# Tuning a minibinder against a phage major tail protein

The target, a phi13-family phage major tail protein from *Cellulosilyticum* (possibly a single domain), had the sequence: MDKLADTTEVTLGSGDLYMQLYANAIPEDAELEVDANCVAHIDSGATLKYGVTYKDVEDSKGQVVKSFITKEDVTFGTGILSWNGDVIAMLCETARVTTTPATAEAKGKRVTKIGGRDNANGKYYVIRFRHKKDDGCYIRVTIKGKNTAGFSLPFEKENATVIDAEIKAFAQDAEGTLVIIEEELPQLSA

The 64-residue minibinder started as: SREMMIRIYSGLAREAKNRSIANVIREIVAELRAAPPGSDEDEEILRQMRNQLRDFRELVRRLQ

In silico complex, binder last:
């Protein structure tokens, strides 16, 4: 018996990236696609990867008569141009953020504490990549996931800090859906 | 349940005359046993086992 593994990687082009805490469903587009949820404007290089492993069943002559999928992986890779404690908390399960707002009399502050395995919160996020095609129609890629690749914060004098995230997808529904790809179709001409 | 699926699949592996299908079934059971109970991995394996059960029963019956 042999395992078959295959991975497909798709670069998605330019678009907007939205992230929101997952509760019990993927929210409606109007709730999800708001400025407050926008964590990145992607110029290029958002990547969707699909990996699959099969097991083969052979007959007595050694011919493969059936193959079964034994593992599927979907990951979404992207750069996040803007960082702050709230963005870091979406990428790091042990992060805790406390904000003291600014006033007319004092500066505010945002404190992000990271670490302690017992502080892992178990939260998942809805991640939506939205790309607008030349005809004005949108492509939407949606996963329920969490960042599993850690992150780094390069502090460079003259360059914007970009956080590379790799979001692992988890099942969105009872059918085991790992990713939804929606392609708008243009209206028929009148 | 997890325990019921392990019993069913283990029984199928014992019934199988064909070594290839027996090994596939045993590997699936081993993967389930390695997954933490109640985890996302556990639930995914169980979903796949439920969905594939009819096919495995048929293959166990047919293959020598």
């Amino acid at each position: 018996m042999d395992k078959l593994a295959d991975t497909t990687e798709v670069t998605l082009g330019s678009g907007d990236l939205y992230m929101q805490l997952y509760a019990n469903a993927i929210p409606e587009d109007a709730e999800l696609e708001v400025d407050a949820n926008c964590v990145a404007h992607i110029d290029s290089g958002a990547t969707l990867k699909y990996g699959v492993t099969y097991k083969d069943v052979e007959d007595s002559k050694g011919q493969v008569v059936k193959s079964f999928i034994t593992k599927e992986d979907v990951t979404f890779g992207t750069g996040i141009l803007s960082w702050n404690g709230d963005v870091i908390a979406m990428l790091c399960e042990t992060a805790r953020v406390t904000t003291t707002p600014a006033t007319a009399e004092a500066k505010g502050k945002r404190v992000t504490k990271i670490g302690g395995r017992d502080n892992a919160n178990g939260k998942y996020y809805v991640i939506r990549f939205r790309h607008k095609k030349d005809d004005g129609c949108y492509i939407r890629v949606t996963i329920k996931g969490k960042n599993t690749a850690g992150f780094s914060l390069p502090f460079e004098k003259e360059n914007a800090t970009v956080i590379d995230a790799e979001i692992k997808a988890f099942a969105q529904d009872a059918e085991g859906t790992l990713v939804i790809i929606e392609e708008e179709l243009p209206q028929l001409s009148a | 349940s997890r325990e019921m699926m392990i019993r069913i699949y283990s029984g199928l592996a014992r019934e199988a005359k064909n070594r290839s299908i027996a090994n596939v079934i045993r590997e699936i059971v081993a993967e389930l046993r390695a997954a933490p109970p109640g985890s996302d991995e556990d639930e995914e394996i169980l979903r796949q086992m439920r969905n594939q059960l009819r096919d495995f029963r048929e293959l166990v019956r047919r293959l020598q």

The site centred on target strand residues Lys55 to Glu58 and Val65 to Glu72, together with loops bearing Tyr124 and Phe170 to Gly176. The binder met it mainly through its second and third helices. Every structure and binding outcome described here was predicted by computation, not measured.

## 1. Glu44 to Lys, Phe56 to Val, Leu63 to Phe

Under these binder swaps, predicted affinity fell sharply. Glu44 had lain near the target's like-charged Glu72, while Phe56 and Leu63 had touched target Phe68 and Val65. The mutant could not be placed reliably, leaving the cause unclear.

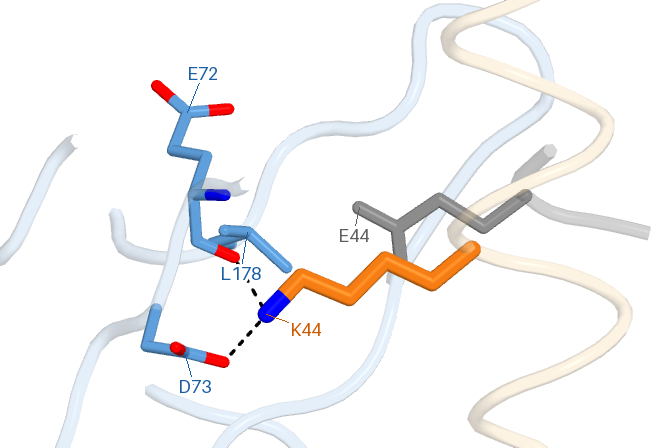
Binder Glu44 (gray) to Lys (orange), with target Glu72, Asp73 and Leu178 (blue). Each close-up shows one of several predicted models, with close polar atoms joined by dashes; the description keeps to bonds found in a majority of the models.

## 2. Arg47 to Lys

This mutant was expected to bind less avidly than the starting design. Arg47, in helix 3, had hydrogen-bonded to the target's Ala174 backbone and rested against Gly176. Lysine kept the charge but gave no dependable complex, suggesting that arginine's reach and branched tip mattered.

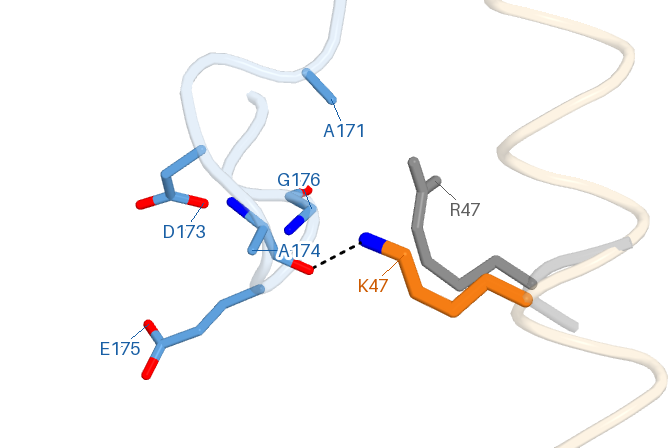
Arg47 to Lys, with target Ala174, Glu175 and Gly176.

## 3. Leu59 to Tyr

Modelled affinity improved, and the swap was kept. Leucine, in helix 3, had touched target Lys66 and Phe68; tyrosine touched only Lys66. Its flat ring may have made a better seat for lysine's hydrocarbon stem.

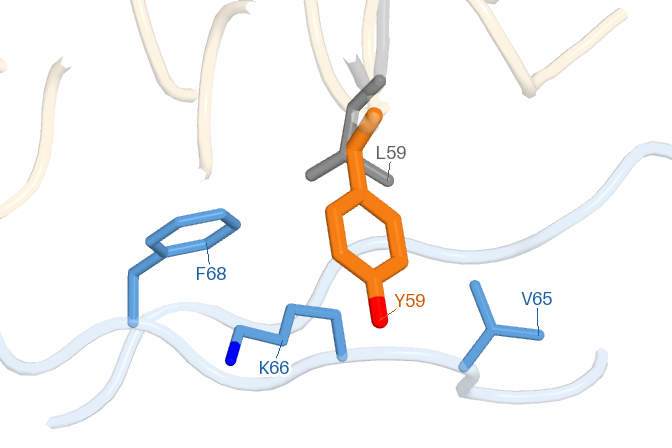
Leu59 to Tyr, with target Val65, Lys66 and Phe68.

## 4. Gln52 to Asn

Under this swap, predicted affinity rose, and Asn52 was carried forward. Both amides lay against target Phe68 and hydrogen-bonded to the Ile69 backbone. The shorter one perhaps adjusted the fit: binder Asp55 gained packing against target Lys66, while binder Glu27 lost packing against target Lys55.

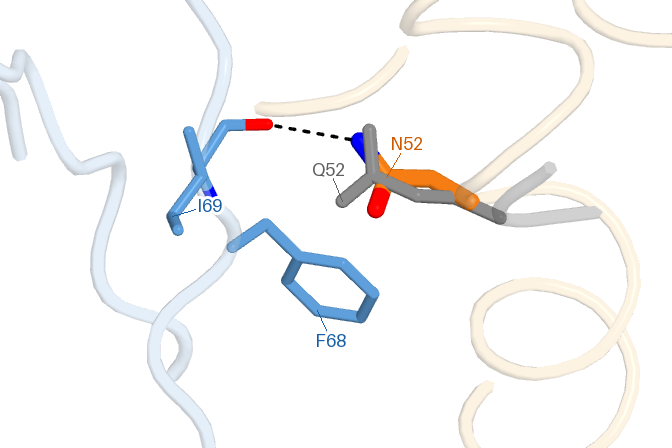
Gln52 to Asn, with target Phe68 and Ile69.

## 5. Ile21 to Asn, Asp40 to Glu, Leu63 to Ile

This mutant was expected to bind far less avidly than the best design so far. Ile21 had contacted target Val57, Asp40 target Tyr124 and Phe170, and Leu63 target Val65. No reliable complex emerged. Polar asparagine may have suited Val57 poorly, but no swap could be singled out.

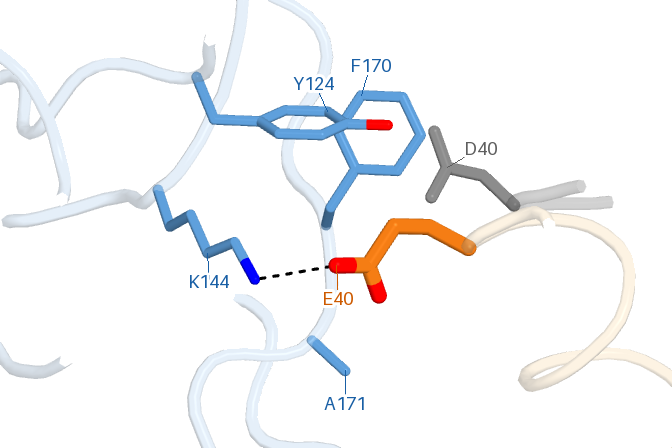
Asp40 to Glu, with target Tyr124, Lys144 and Phe170.

## 6. Arg19 to Pro, Gln48 to Val, Tyr59 to Leu

Computed affinity worsened. Position 19 made no lasting contact either way, position 48 stayed against target Thr70, and Leu59 regained target Phe68. However, binder Asn52 lost its hydrogen bond, and Asp55 its packing against target Lys66. Giving up tyrosine probably contributed, though proline and valine are also poor helix formers.

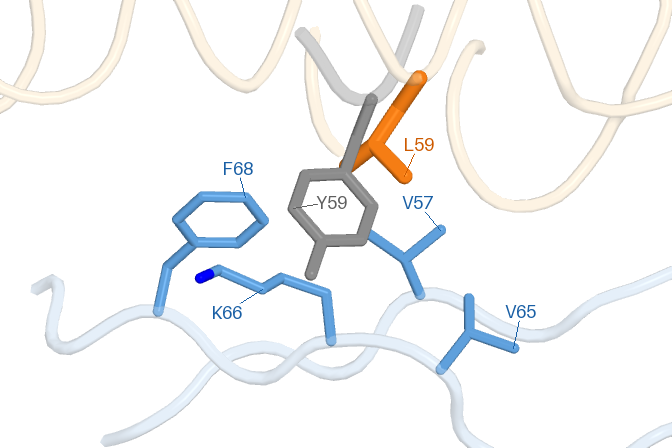
Tyr59 to Leu, with target Val65, Lys66 and Phe68.

## 7. Gln48 to Leu

Under this swap, predicted affinity hardly moved, and it was set aside. Leucine kept glutamine's contact with target Thr70 and also reached Lys71, apparently adding too little to matter alone.

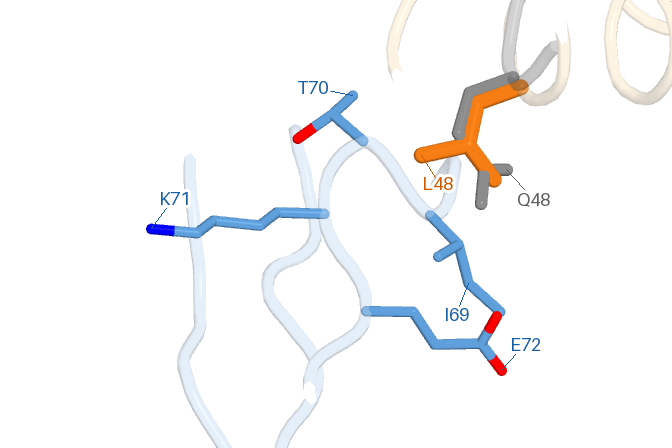
Gln48 to Leu, with target Thr70 and Lys71.

## 8. Asn51 to Gln

This mutant was expected to bind about as avidly as the best design so far, and was not kept. Asparagine had no persistent partner, whereas the longer glutamine hydrogen-bonded to the target's Glu175 backbone. That bond may merely have replaced one to water.

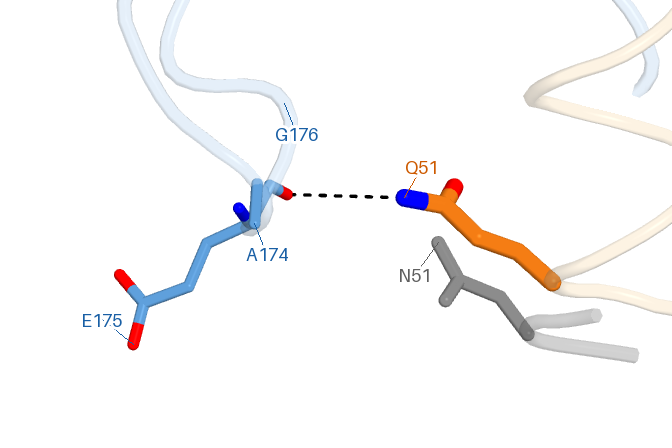
Asn51 to Gln, with target Ala174, Glu175 and Gly176.

## 9. Glu27 to Arg

Modelled affinity worsened. Glu27, in helix 2, had formed a salt bridge with target Lys55 while lying near the like-charged Asp2. Arginine reversed this, pairing with Asp2 and bringing positive charge beside Lys55. The lysine therefore seemed the more valuable partner.

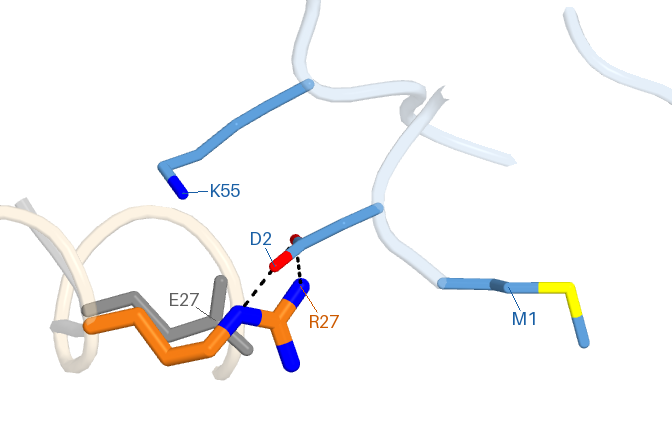
Glu27 to Arg, with target Met1, Asp2 and Lys55.

## 10. Ile21 to Leu, Gln48 to Leu, Asn51 to Gln

Under these swaps, predicted affinity rose, and all three were kept. Leu21 preserved the contact with target Val57, Leu48 spanned target Thr70 and Lys71, and Gln51 bonded to the target's Glu175 backbone, although binder Asp55 lost packing against target Lys66. The latter two swaps had been neutral separately, so the gain could have come from Leu21 or from the combination.

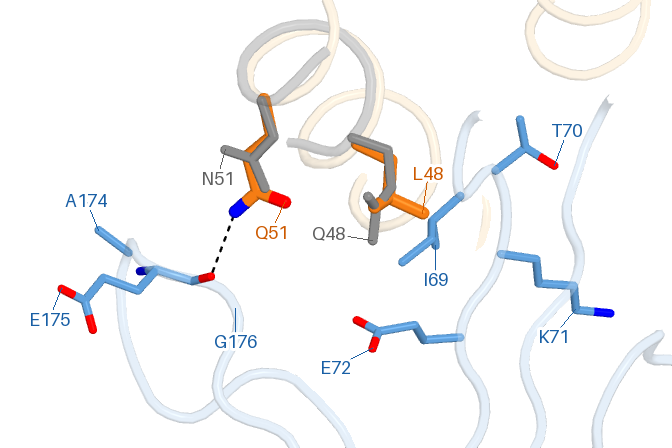
Gln48 to Leu and Asn51 to Gln, with target Thr70, Lys71 and Glu175.

## 11. Phe56 to Thr

This mutant was expected to bind about as avidly as the best design so far, so Phe56 stayed. Threonine still touched target Phe68, suggesting that a ring was not essential. Binder Asp55 shifted its packing from target Phe68 to Lys66, and binder Glu27 settled against target Lys55, possibly compensating for the smaller side chain.

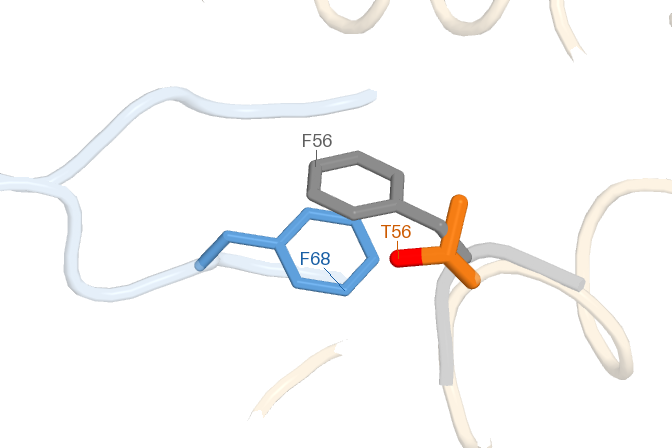
Phe56 to Thr, with target Phe68.

## 12. Asn18 to Tyr

Computed affinity worsened. Asn18, in a binder loop, had hydrogen-bonded to the target's Glu58 backbone; tyrosine instead leaned on target Val57 and Asp59. Binder Asp40 and Leu63 also lost packing against target Tyr124 and Val65, respectively. Bulk seemed a poor substitute for the backbone bond.

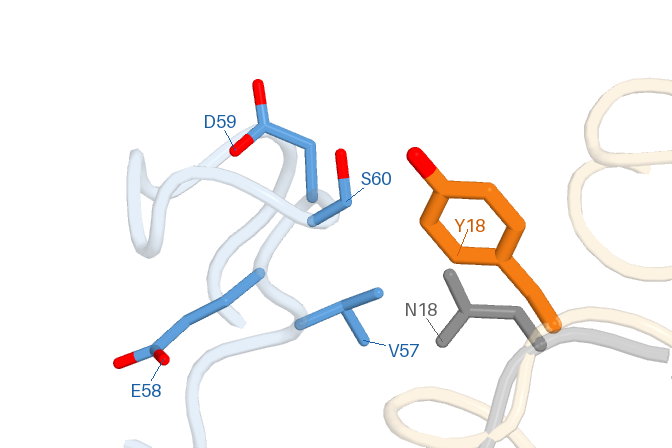
Asn18 to Tyr, with target Val57, Glu58 and Asp59.

## 13. Asp42 to Glu, Glu44 to Gln, Arg62 to Gln

Under these swaps, predicted affinity rose, and all were carried forward. Position 44 exchanged the salt bridge it had by then formed with target Lys168 for a hydrogen bond to the target's Glu72 backbone. Binder Glu27 regained packing against target Lys55, and Arg47 its bond to target Ala174. A neutral amide plausibly suited the acidic Glu72, but positions 42 and 62, despite lacking stable contacts, may have helped indirectly.

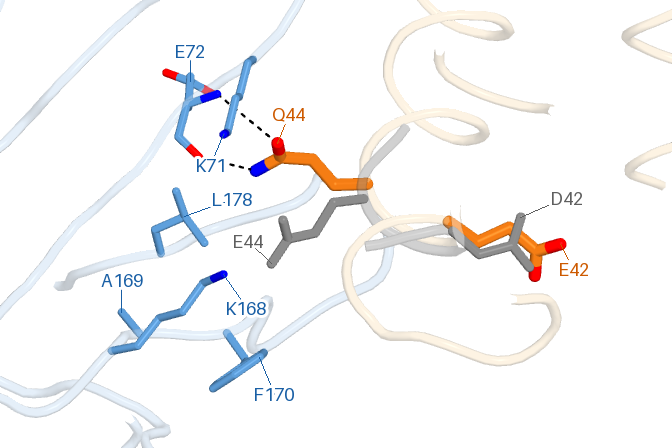
Glu44 to Gln and Asp42 to Glu, with target Glu72, Lys168 and Phe170.

## 14. Leu21 to Val, Arg47 to Asn, Tyr59 to Met

This mutant was expected to bind far less avidly than the best design so far. Val21 still touched target Val57, but Asn47 lost arginine's hold on target Ala174 and Gly176, and Met59 contacted target Phe68 instead of Lys66. Earlier single swaps made positions 47 and 59 the likelier causes.

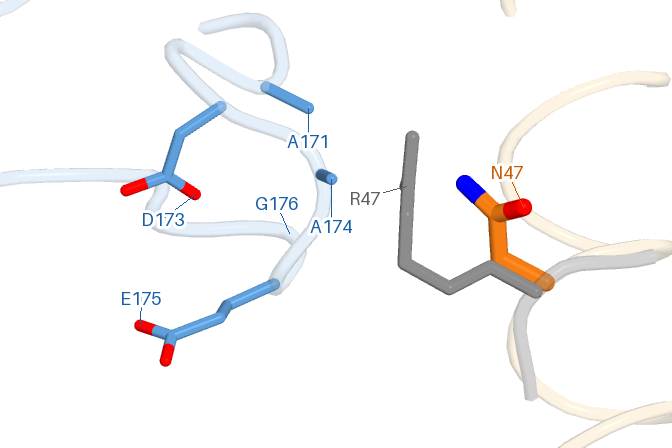
Arg47 to Asn, with target Ala174, Glu175 and Gly176.

## 15. Asp40 to Glu, Gln51 to Asn, Tyr59 to Leu

Modelled affinity worsened greatly. Glu40 stayed against target Phe170 but left Tyr124 for a salt bridge with Lys144. Asn51 no longer reached target Glu175, while Leu59 added target Phe68. Binder Gln44 and Asn52 also lost their bonds to the target backbone. This widespread loss of hydrogen bonds probably outweighed the new contacts.

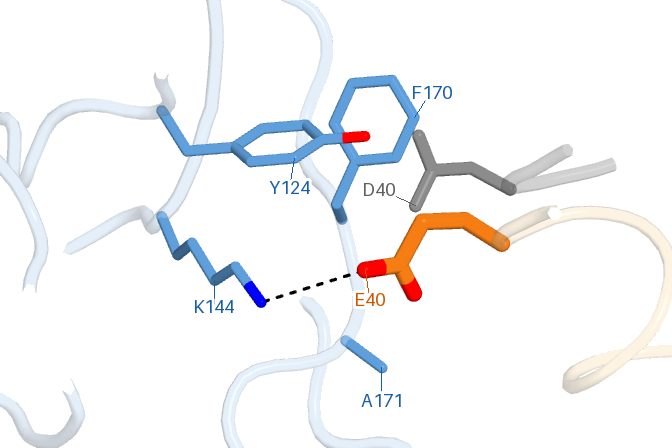
Asp40 to Glu, with target Tyr124, Lys144 and Phe170.

## What the target wants from a binder

The best design overall was mutant 13, predicted to bind far better than the start through a confidently modelled interface. It carried Leu21, Glu42, Gln44, Leu48, Gln51, Asn52, Tyr59 and Gln62, giving: SREMMIRIYSGLAREAKNRSLANVIREIVAELRAAPPGSDEEEQILRLMRQNLRDFREYVRQLQ

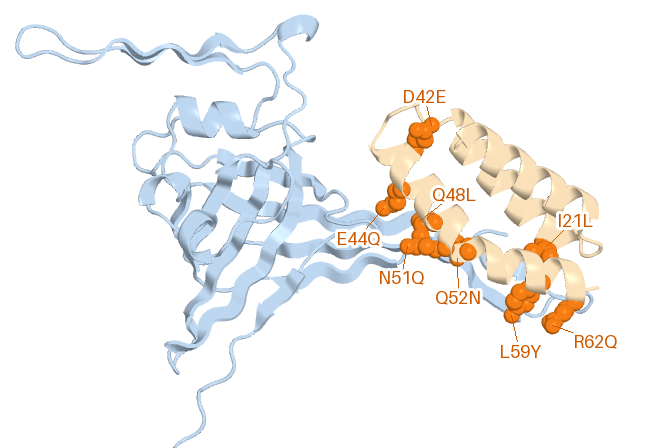
The final complex, with the target pale blue, the binder pale orange and side chains that differ from the start as orange spheres.

The predictions favor polar binder side chains that reach the target's backbone: Asn18 to Glu58, Arg47 to Ala174 and Asn52 to Ile69. They also favor Tyr59 against target Lys66 and an acidic residue at position 27 beside target Lys55. Support came only from combined swaps for glutamines at binder positions 44 and 51, Asp40 beside target Tyr124, and leucines at 21 and 48 against target Val57 and Thr70. Position 56 tolerated either phenylalanine or threonine against target Phe68.

The models disfavor shortening binder Arg47, reversing the charge at 27, placing a bulky ring at 18 or returning to leucine at 59. A new contact seemed worth little when it displaced an existing hydrogen bond to the target's backbone.